Researcher: The target is a BclA C-terminal domain-containing protein from Bacillota, possibly just one domain of it: MSYVETPDGIELNFIIPRGDTGPGGGGGGLLAYGGKYNDSAQTLNLLIGAEQQLPLPVDMPASNVDLAPVNALTIVTSGVYEINYMFNASASLGAAVTLAVRRNGAAIPSTEERHLLAIATESIYSGSVIETLSAGDIIDMAVSAAIALTLTLSTGVTVTLSVKRLDDALAN

The starting design is a 63-residue minibinder: QDFDDPDQTIRVRIRDKDGEEMTVIALYNEEGDRKMRAMIDQFRAAGGVVLSAVNFDPEYVNQ

Predicted complex (target, then binder):
């Protein structure tokens, strides 16, 4: 970029190069992305005081994210990630449930939501968050309630979870 | 978000062993009544108590 001063002001001149952005120019280092979803109708029987891992049996496209874990993703490359999730269900009784994306079995605070599920009417909850993740982290989703409760996941896509690496991990 | 009309639902207020209170709702019919009874039995077994109810058997609540 350059500029030229003229009698009436400043003229700005831009040269915008085309097509030459490397892996670091648009984001951090190595590309990493992956996800899973559920499209099978089923019920989940929540027990008092226990978290229920959500079903994620179907793979999304992935690169440098390990999809081998059941109902979970393993982070291969440390970095700053965008995490996207969706959950759609109805309940046997109207009650509050807690939904979270978990890192190594512990709720990621920015994803922990309390929702009132309606009787026999589906409710959709979704979110998008940014988190620093480490190689080897296991990412999944869970739901819990203070009462025993049956949840219904109907036909169609009812659970999604995906991660996209945005940048290198932040320096300490 | 909103629960159904109060006249069409069973509503039960409960407190868990840690003192947290919540409301549980069922349809006001035979199936909802059965589900509510089953939930209350399990909740009591886990140390919880029932505080009050609407459209529900008061003798069961006061056990």
């Amino acid at each position: 970029m350059s500029y030229v001063e003229t009698p009436d002001g400043i003229e700005l001149n831009f040269i915008i190069p085309r097509g030459d952005t490397g892996p670091g120019g648009g984001g951090g280092g190595l590309l990493a992305y992956g996800g899973k979803y559920n499209d099978s109708a089923q019920t989940l029987n929540l027990l008092i005081g226990a978290e229920q891992q959500l079903p994620l049996p179907v793979d999304m496209p992935a690169s440098n994210v390990d999809l081998a874990p059941v109902n979970a993703l393993t982070i291969v490359t440390s970095g700053v990630y965008e995490i996207n999730y969706m959950f759609n269900a109805s309940a046997s009784l109207g009650a509050a449930v807690t939904l979270a994306v978990r890192r190594n079995g512990a709720a990621i605070p920015s994803t922990e939501e309390r929702h009132l599920l309606a009787i026999a009417t589906e409710s959709i909850y979704s979110g998008s968050v940014i988190e620093t993740l480490s190689a080897g982290d296991i990412i999944d989703m869970a739901v819990s309630a203070a009462i025993a409760l049956t949840l219904t996941l109907s036909t169609g896509v009812t659970v999604t979870l995906s991660v996209k690496r945005l940048d290198d991990a932040l320096a300490n | 978000q909103d629960f159904d009309d109060p006249d069409q639902t069973i509503r039960v207020r409960i407190r868990d062993k840690d003192g947290e209170e919540m409301t549980v709702i069922a349809l006001y019919n035979e199936e909802g009544d059965r589900k509510m009874r089953a939930m209350i039995d399990q909740f009591r077994a886990a140390g919880g108590v029932v505080l009050s109810a609407v459209n529900f058997d008061p003798e069961y609540v006061n056990q």

How does it sit?

Modeller: Structures and outcomes here are all computed, and no affinity is measured. The binder's second strand and first helix meet a largely hydrophobic patch. On the strand, Ile25 forms a backbone hydrogen bond with target Gly94. Ile25 and Leu27 lie against target Ile119, Met22 against target Ala146, and Val24 against target Leu93 and Ile147. From the helix, Lys35, Met39, Phe43 and Ala46 cover target Leu93, Ile147 and Ile48. Each round is compared with the incumbent, the best design so far.

Researcher: The first swap is p.Lys35Phe, where the lysine rests on target Leu93. How is the thermodynamic favourability of binding affected?

Modeller: It is predicted to go down sharply, and no reliable pose emerges. A rigid ring may not fit where a flexible chain does.

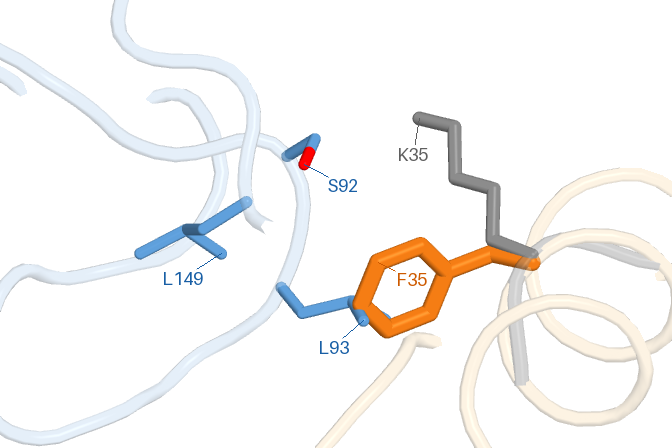
The p.Lys35Phe swap near target Ser92, Leu93 and Leu149, with the old side chain gray, the new one orange and target residues blue. Only one of the repeated predictions is pictured each time, with dashes for its possible hydrogen bonds; the discussion ignores those that don't recur across predictions.

Researcher: Ile14, on the first strand, grazes target Ile147. What's p.Ile14Lys likely to do to binding?

Modeller: Likely diminish it greatly, with the predicted placement becoming uncertain. Isoleucine may support the binder's own hydrophobic packing, which a charge would disturb.

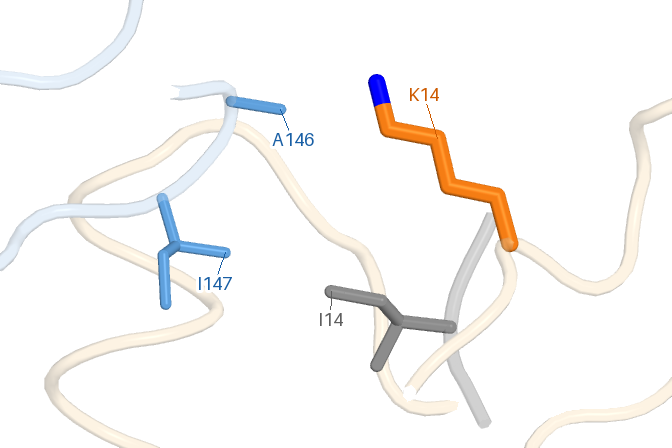
The p.Ile14Lys swap near target Ala146 and Ile147.

Researcher: Gln42, on the helix, lightly touches target Ile48 and Ala148. Characterise the binding outcome of p.Gln42Met.

Modeller: Impaired binding, by prediction, without a dependable pose. Glutamine's polar tip may suit this edge of the interface, though its faint contacts don't establish that.

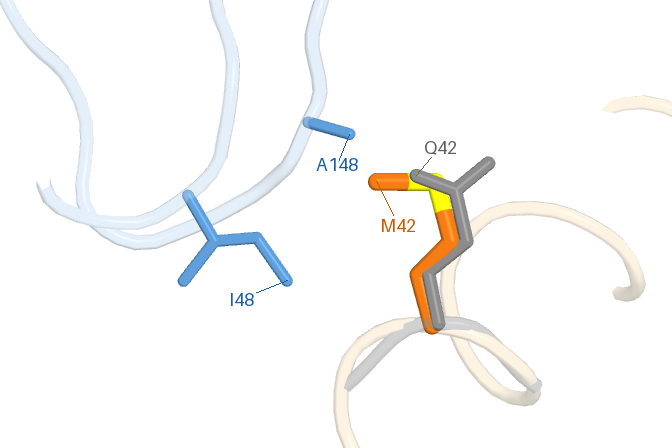
The p.Gln42Met swap near target Ile48 and Ala148.

Researcher: I only have budget for variants that improve binding. Does p.Leu27Phe qualify? The leucine lies against target Ile119.

Modeller: It qualifies; predicted binding goes up greatly, making this the incumbent. Phe27 keeps the Ile119 contact, and the binder's loop residue Phe3 now packs against target Ala118. The broader ring probably covers Ile119 better and may help seat that loop.

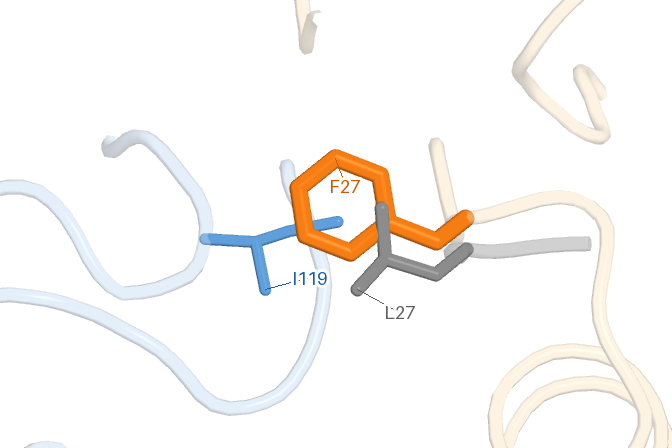
The p.Leu27Phe swap beside target Ile119.

Researcher: Val24 nestles against target Leu93 and Ile147. Weaker or stronger: the binder with p.Val24Leu?

Modeller: Much weaker in the prediction, with no trustworthy pose. Compact, beta-branched valine suits a strand, and leucine's extra reach probably crowds this spot.

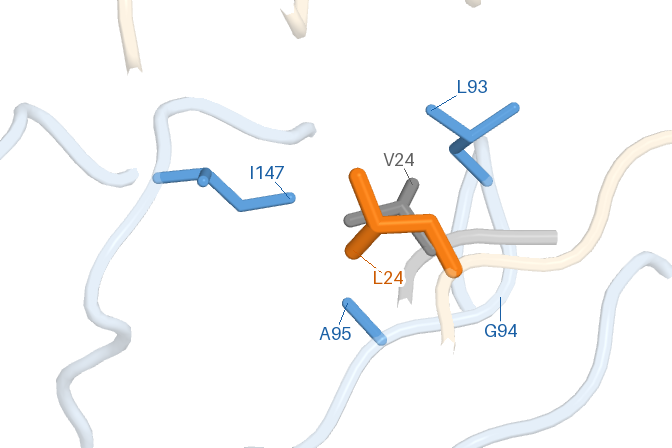
The p.Val24Leu swap near target Leu93, Gly94, Ala95 and Ile147.

Researcher: Val49, on the third strand, has no consistent target contact. How does p.Val49Lys affect the favourability of binding?

Modeller: It goes up in the model, so Lys49 joins Phe27 in the incumbent. The lysine makes no consistent contact either, leaving the gain unexplained by the interface.

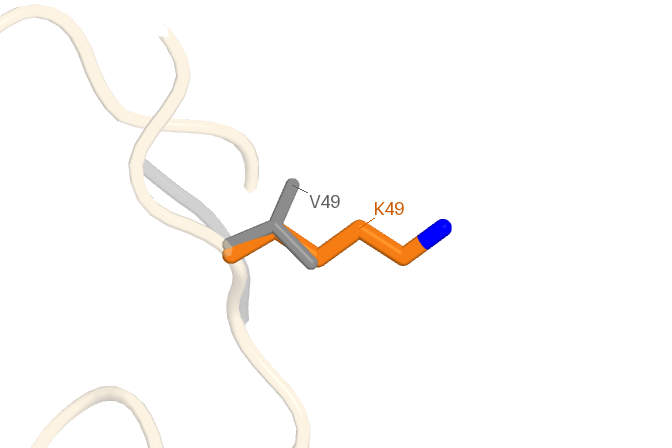
The p.Val49Lys swap, with no target residue close enough to be drawn.

Researcher: In the incumbent, Phe3 lies against target Gly94, Leu116, Ala118 and Ile119, and Val24 against target Leu93 and Ile147. What's p.Phe3Trp/p.Val24Leu likely to do?

Modeller: Likely diminish binding severely; the prediction settles on no clear arrangement. The leucine swap is already damaging alone, so tryptophan's effect can't be read from this pair.

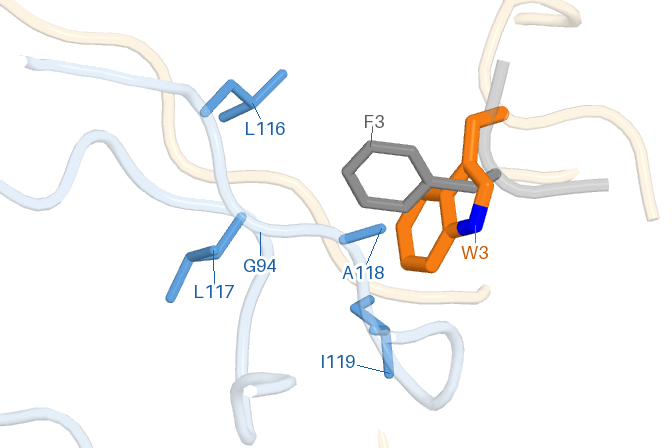
The p.Phe3Trp swap near target Gly94, Leu116, Ala118 and Ile119.

Researcher: Phe43, on the helix, presses on target Ile147. Characterise the outcome of p.Phe43Trp.

Modeller: Badly impaired binding is predicted. Trp43 touches target Ala146 as well as Ile147, but binder Ala46 loses target Ile48. The larger ring may push that part of the helix away.

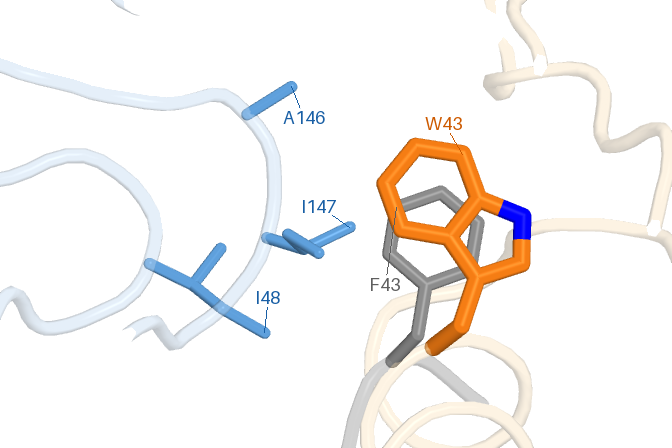
The p.Phe43Trp swap near target Ile48, Ala146 and Ile147.

Researcher: Met39 spans target Leu93 and Ile147. Does p.Met39Phe earn a place in my budget?

Modeller: It doesn't; computed binding falls steeply, and the pose is unresolved. Methionine can bend between two branched side chains, which a flat ring probably cannot.

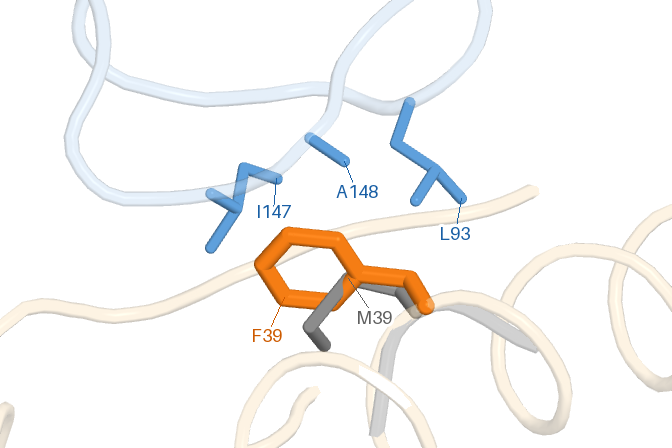
The p.Met39Phe swap near target Leu93, Ile147 and Ala148.

Researcher: Ile25 hydrogen-bonds through its backbone to target Gly94 and also packs against it. Weaker or stronger with p.Ile25Leu?

Modeller: Predicted to be far weaker. Leu25 keeps both interactions, so the contacts don't explain it. Perhaps isoleucine's beta branching holds the strand in better shape.

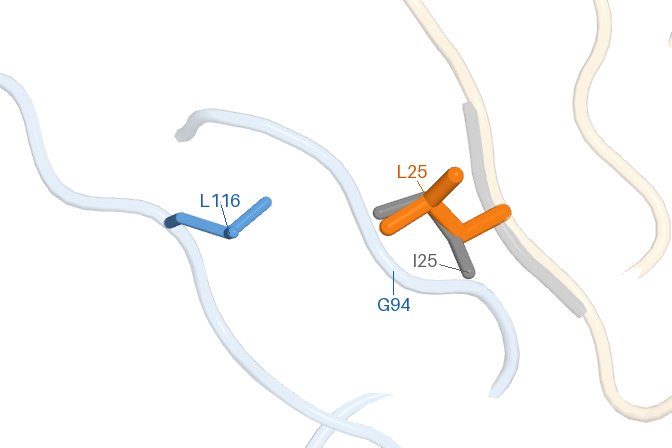
The p.Ile25Leu swap near target Gly94 and Leu116.

Researcher: Back to Met39, which contacts target Leu93 and Ile147. How does p.Met39Val affect the favourability of binding?

Modeller: It drops heavily in the model, leaving no convincing pose. Valine is shorter and less comfortable in a helix. Taken with phenylalanine, this suggests the position needs both reach and flexibility.

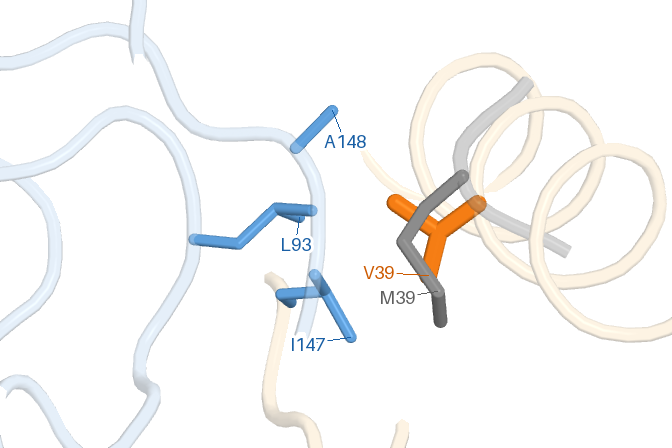
The p.Met39Val swap near target Leu93, Ile147 and Ala148.

Researcher: Gln42 just brushes target Ile48 and Ala148. What's p.Gln42Asn likely to do?

Modeller: Likely diminish binding greatly, on the prediction. Asn42 brushes the same residues, so contacts offer no explanation. With methionine also losing, glutamine may matter for combining a polar tip with a good fit to the helix.

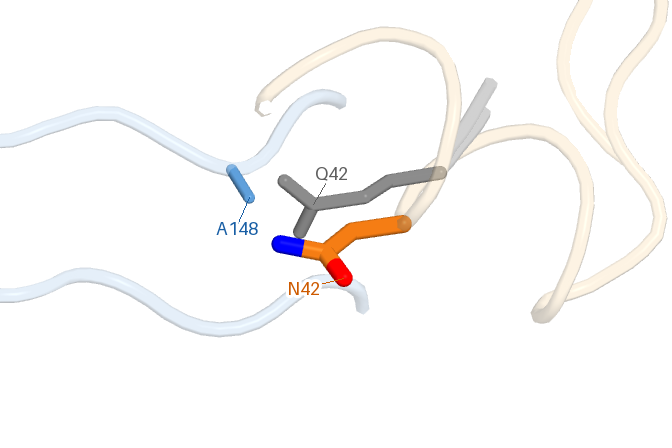
The p.Gln42Asn swap near target Ala148.

Researcher: Characterise the outcome of p.Phe3Tyr, where the ring sits against target Gly94, Leu116, Ala118 and Ile119.

Modeller: Strongly impaired binding, as modelled. Tyr3 retains only Ala118. The added hydroxyl is probably hard to bury in this nonpolar nook, displacing the ring.

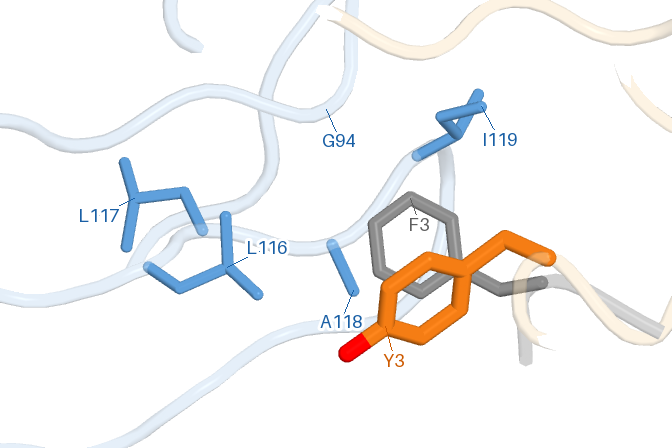
The p.Phe3Tyr swap near target Gly94, Leu116, Ala118 and Ile119.

Researcher: Ile14 has only glancing contact with target Ile147. Does p.Ile14Ala qualify for the budget?

Modeller: It doesn't; predicted binding goes down. Ala14 has no lasting target contact. Both alanine and lysine lose here, suggesting a need for hydrophobic bulk, perhaps to brace the binder itself.

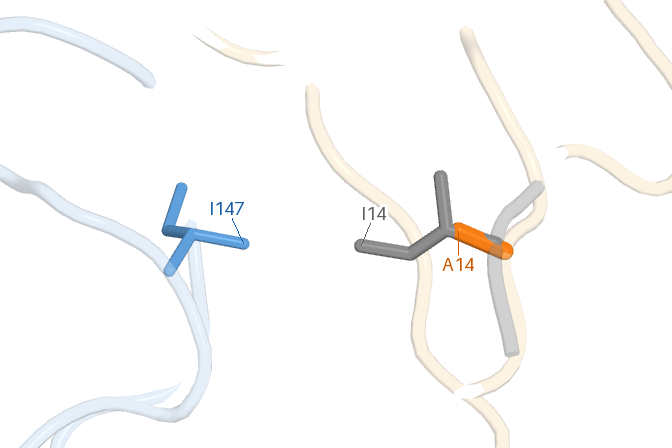
The p.Ile14Ala swap near target Ile147.

Researcher: Ala26 skims target Leu93 and Ile119, while Ala46 rests on target Ile48. Weaker or stronger with p.Ala26Trp/p.Ala46Lys?

Modeller: Much weaker, the model says, and it can't place the binder with confidence. Either larger side chain could cause crowding, but the pair doesn't separate them.

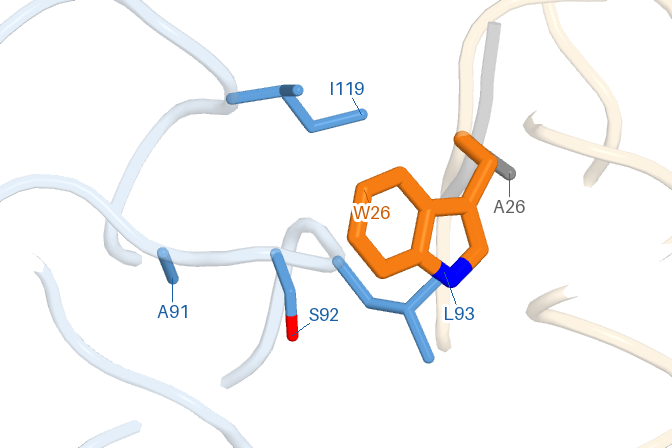
The p.Ala26Trp swap near target Ala91, Ser92, Leu93 and Ile119.

Researcher: Take p.Ala46Met alone, replacing the alanine against target Ile48. How is the favourability of binding affected?

Modeller: It is computed to go down sharply. Met46 still touches Ile48, so the loss doesn't come from that contact vanishing. A small side chain may let the helix approach more closely.

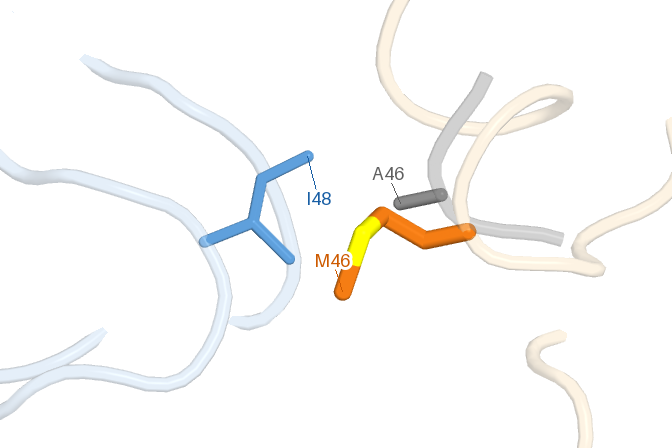
The p.Ala46Met swap beside target Ile48.

Researcher: Lys35 leans on target Leu93. What's p.Lys35Thr likely to do?

Modeller: Likely nothing; predicted binding is about the same, and the incumbent keeps lysine. Thr35 also meets Leu93. The charge seems dispensable, and the trouble with phenylalanine is more plausibly its bulky ring.

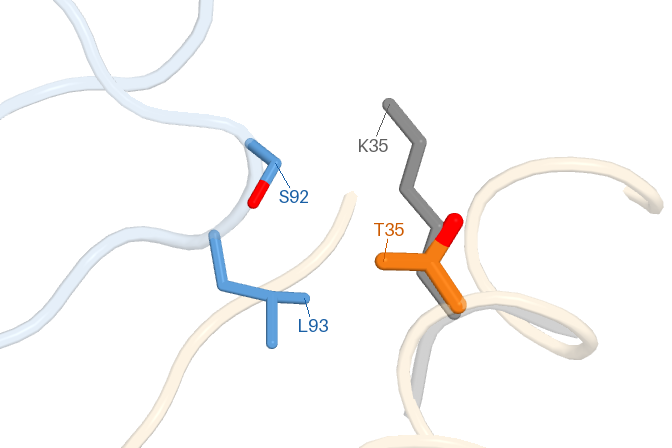
The p.Lys35Thr swap near target Ser92 and Leu93.

Researcher: Met22 lies against target Ala146, and Val54, on the third strand, has no regular target contact. Characterise the outcome of p.Met22Gln/p.Val54Thr.

Modeller: Improved binding is predicted, and both swaps enter the incumbent. Gln22 trades the Ala146 packing for a hydrogen bond to the backbone of target Ala96, while Thr54 still has no regular contact. That bond is a plausible cause, but neither swap is tested alone.

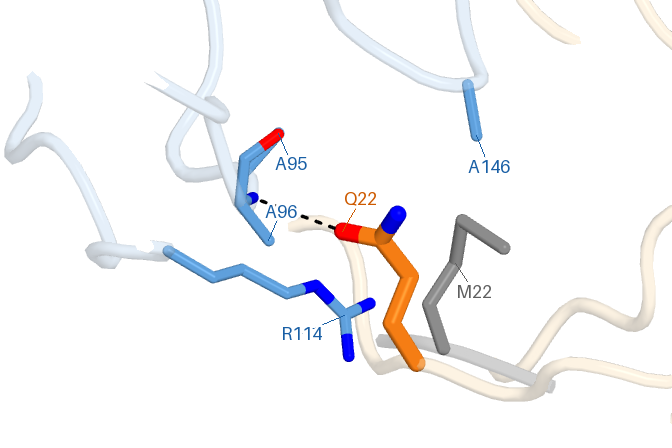
The p.Met22Gln swap near target Ala95, Ala96, Arg114 and Ala146.

Researcher: Met36 is in marginal contact with target Leu93, and Phe43 sits on target Ile147. Does p.Met36Leu/p.Phe43Arg make the budget?

Modeller: It doesn't; modelled binding falls a long way, with no credible pose. A charge against Ile147 could be costly, though the leucine may contribute too.

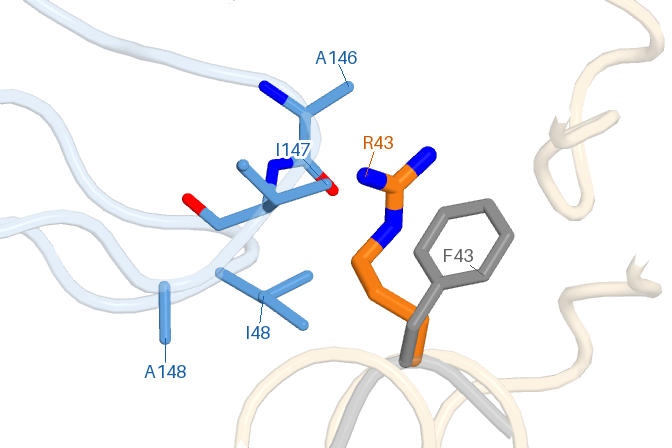
The p.Phe43Arg swap near target Ile48, Ala146, Ile147 and Ala148.

Researcher: Which design is best overall?

Modeller: The one carrying p.Met22Gln/p.Leu27Phe/p.Val49Lys/p.Val54Thr. It is predicted to bind far better than the start, with a confidently modelled interface.

Its sequence is: QDFDDPDQTIRVRIRDKDGEEQTVIAFYNEEGDRKMRAMIDQFRAAGGKVLSATNFDPEYVNQ

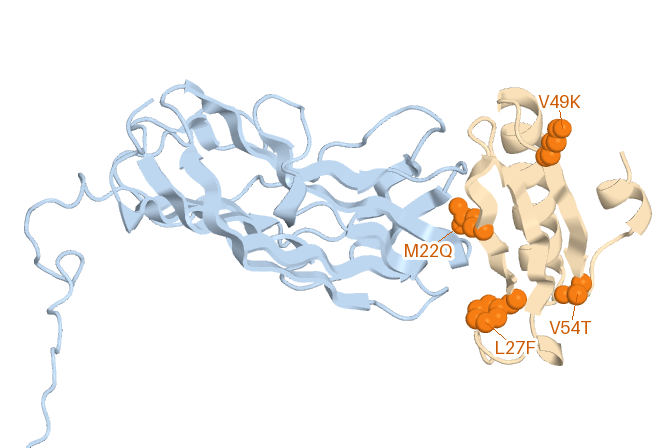
The whole final complex, with the target pale blue, the binder pale orange and side chains that differ from the start as orange spheres.

Researcher: What does this target want from a binder?

Modeller: The predictions favour closely fitted hydrophobic packing around a backbone hydrogen bond from binder Ile25 to target Gly94. They favour phenylalanine at binder position 27, against target Ile119, and at position 3, against target Gly94, Leu116, Ala118 and Ile119. Target Leu93 and Ile147 are best served by compact Val24 and flexible Met39, with Phe43 also on Ile147 and small Ala46 facing target Ile48.

At the margins, they favour keeping binder Ile14 and Gln42, and accept lysine or threonine at 35. Gln22 offers a hydrogen bond to target Ala96, though its benefit is seen only together with Thr54. Lys49 helps without any evident contact.

They argue against extra bulk at binder positions 24, 35, 43 and 46, a hydroxyl on the ring at 3, and a ring or a short branched side chain at 39. Even isoleucine to leucine at 25 is predicted to be costly, so shape appears to matter as much as hydrophobicity.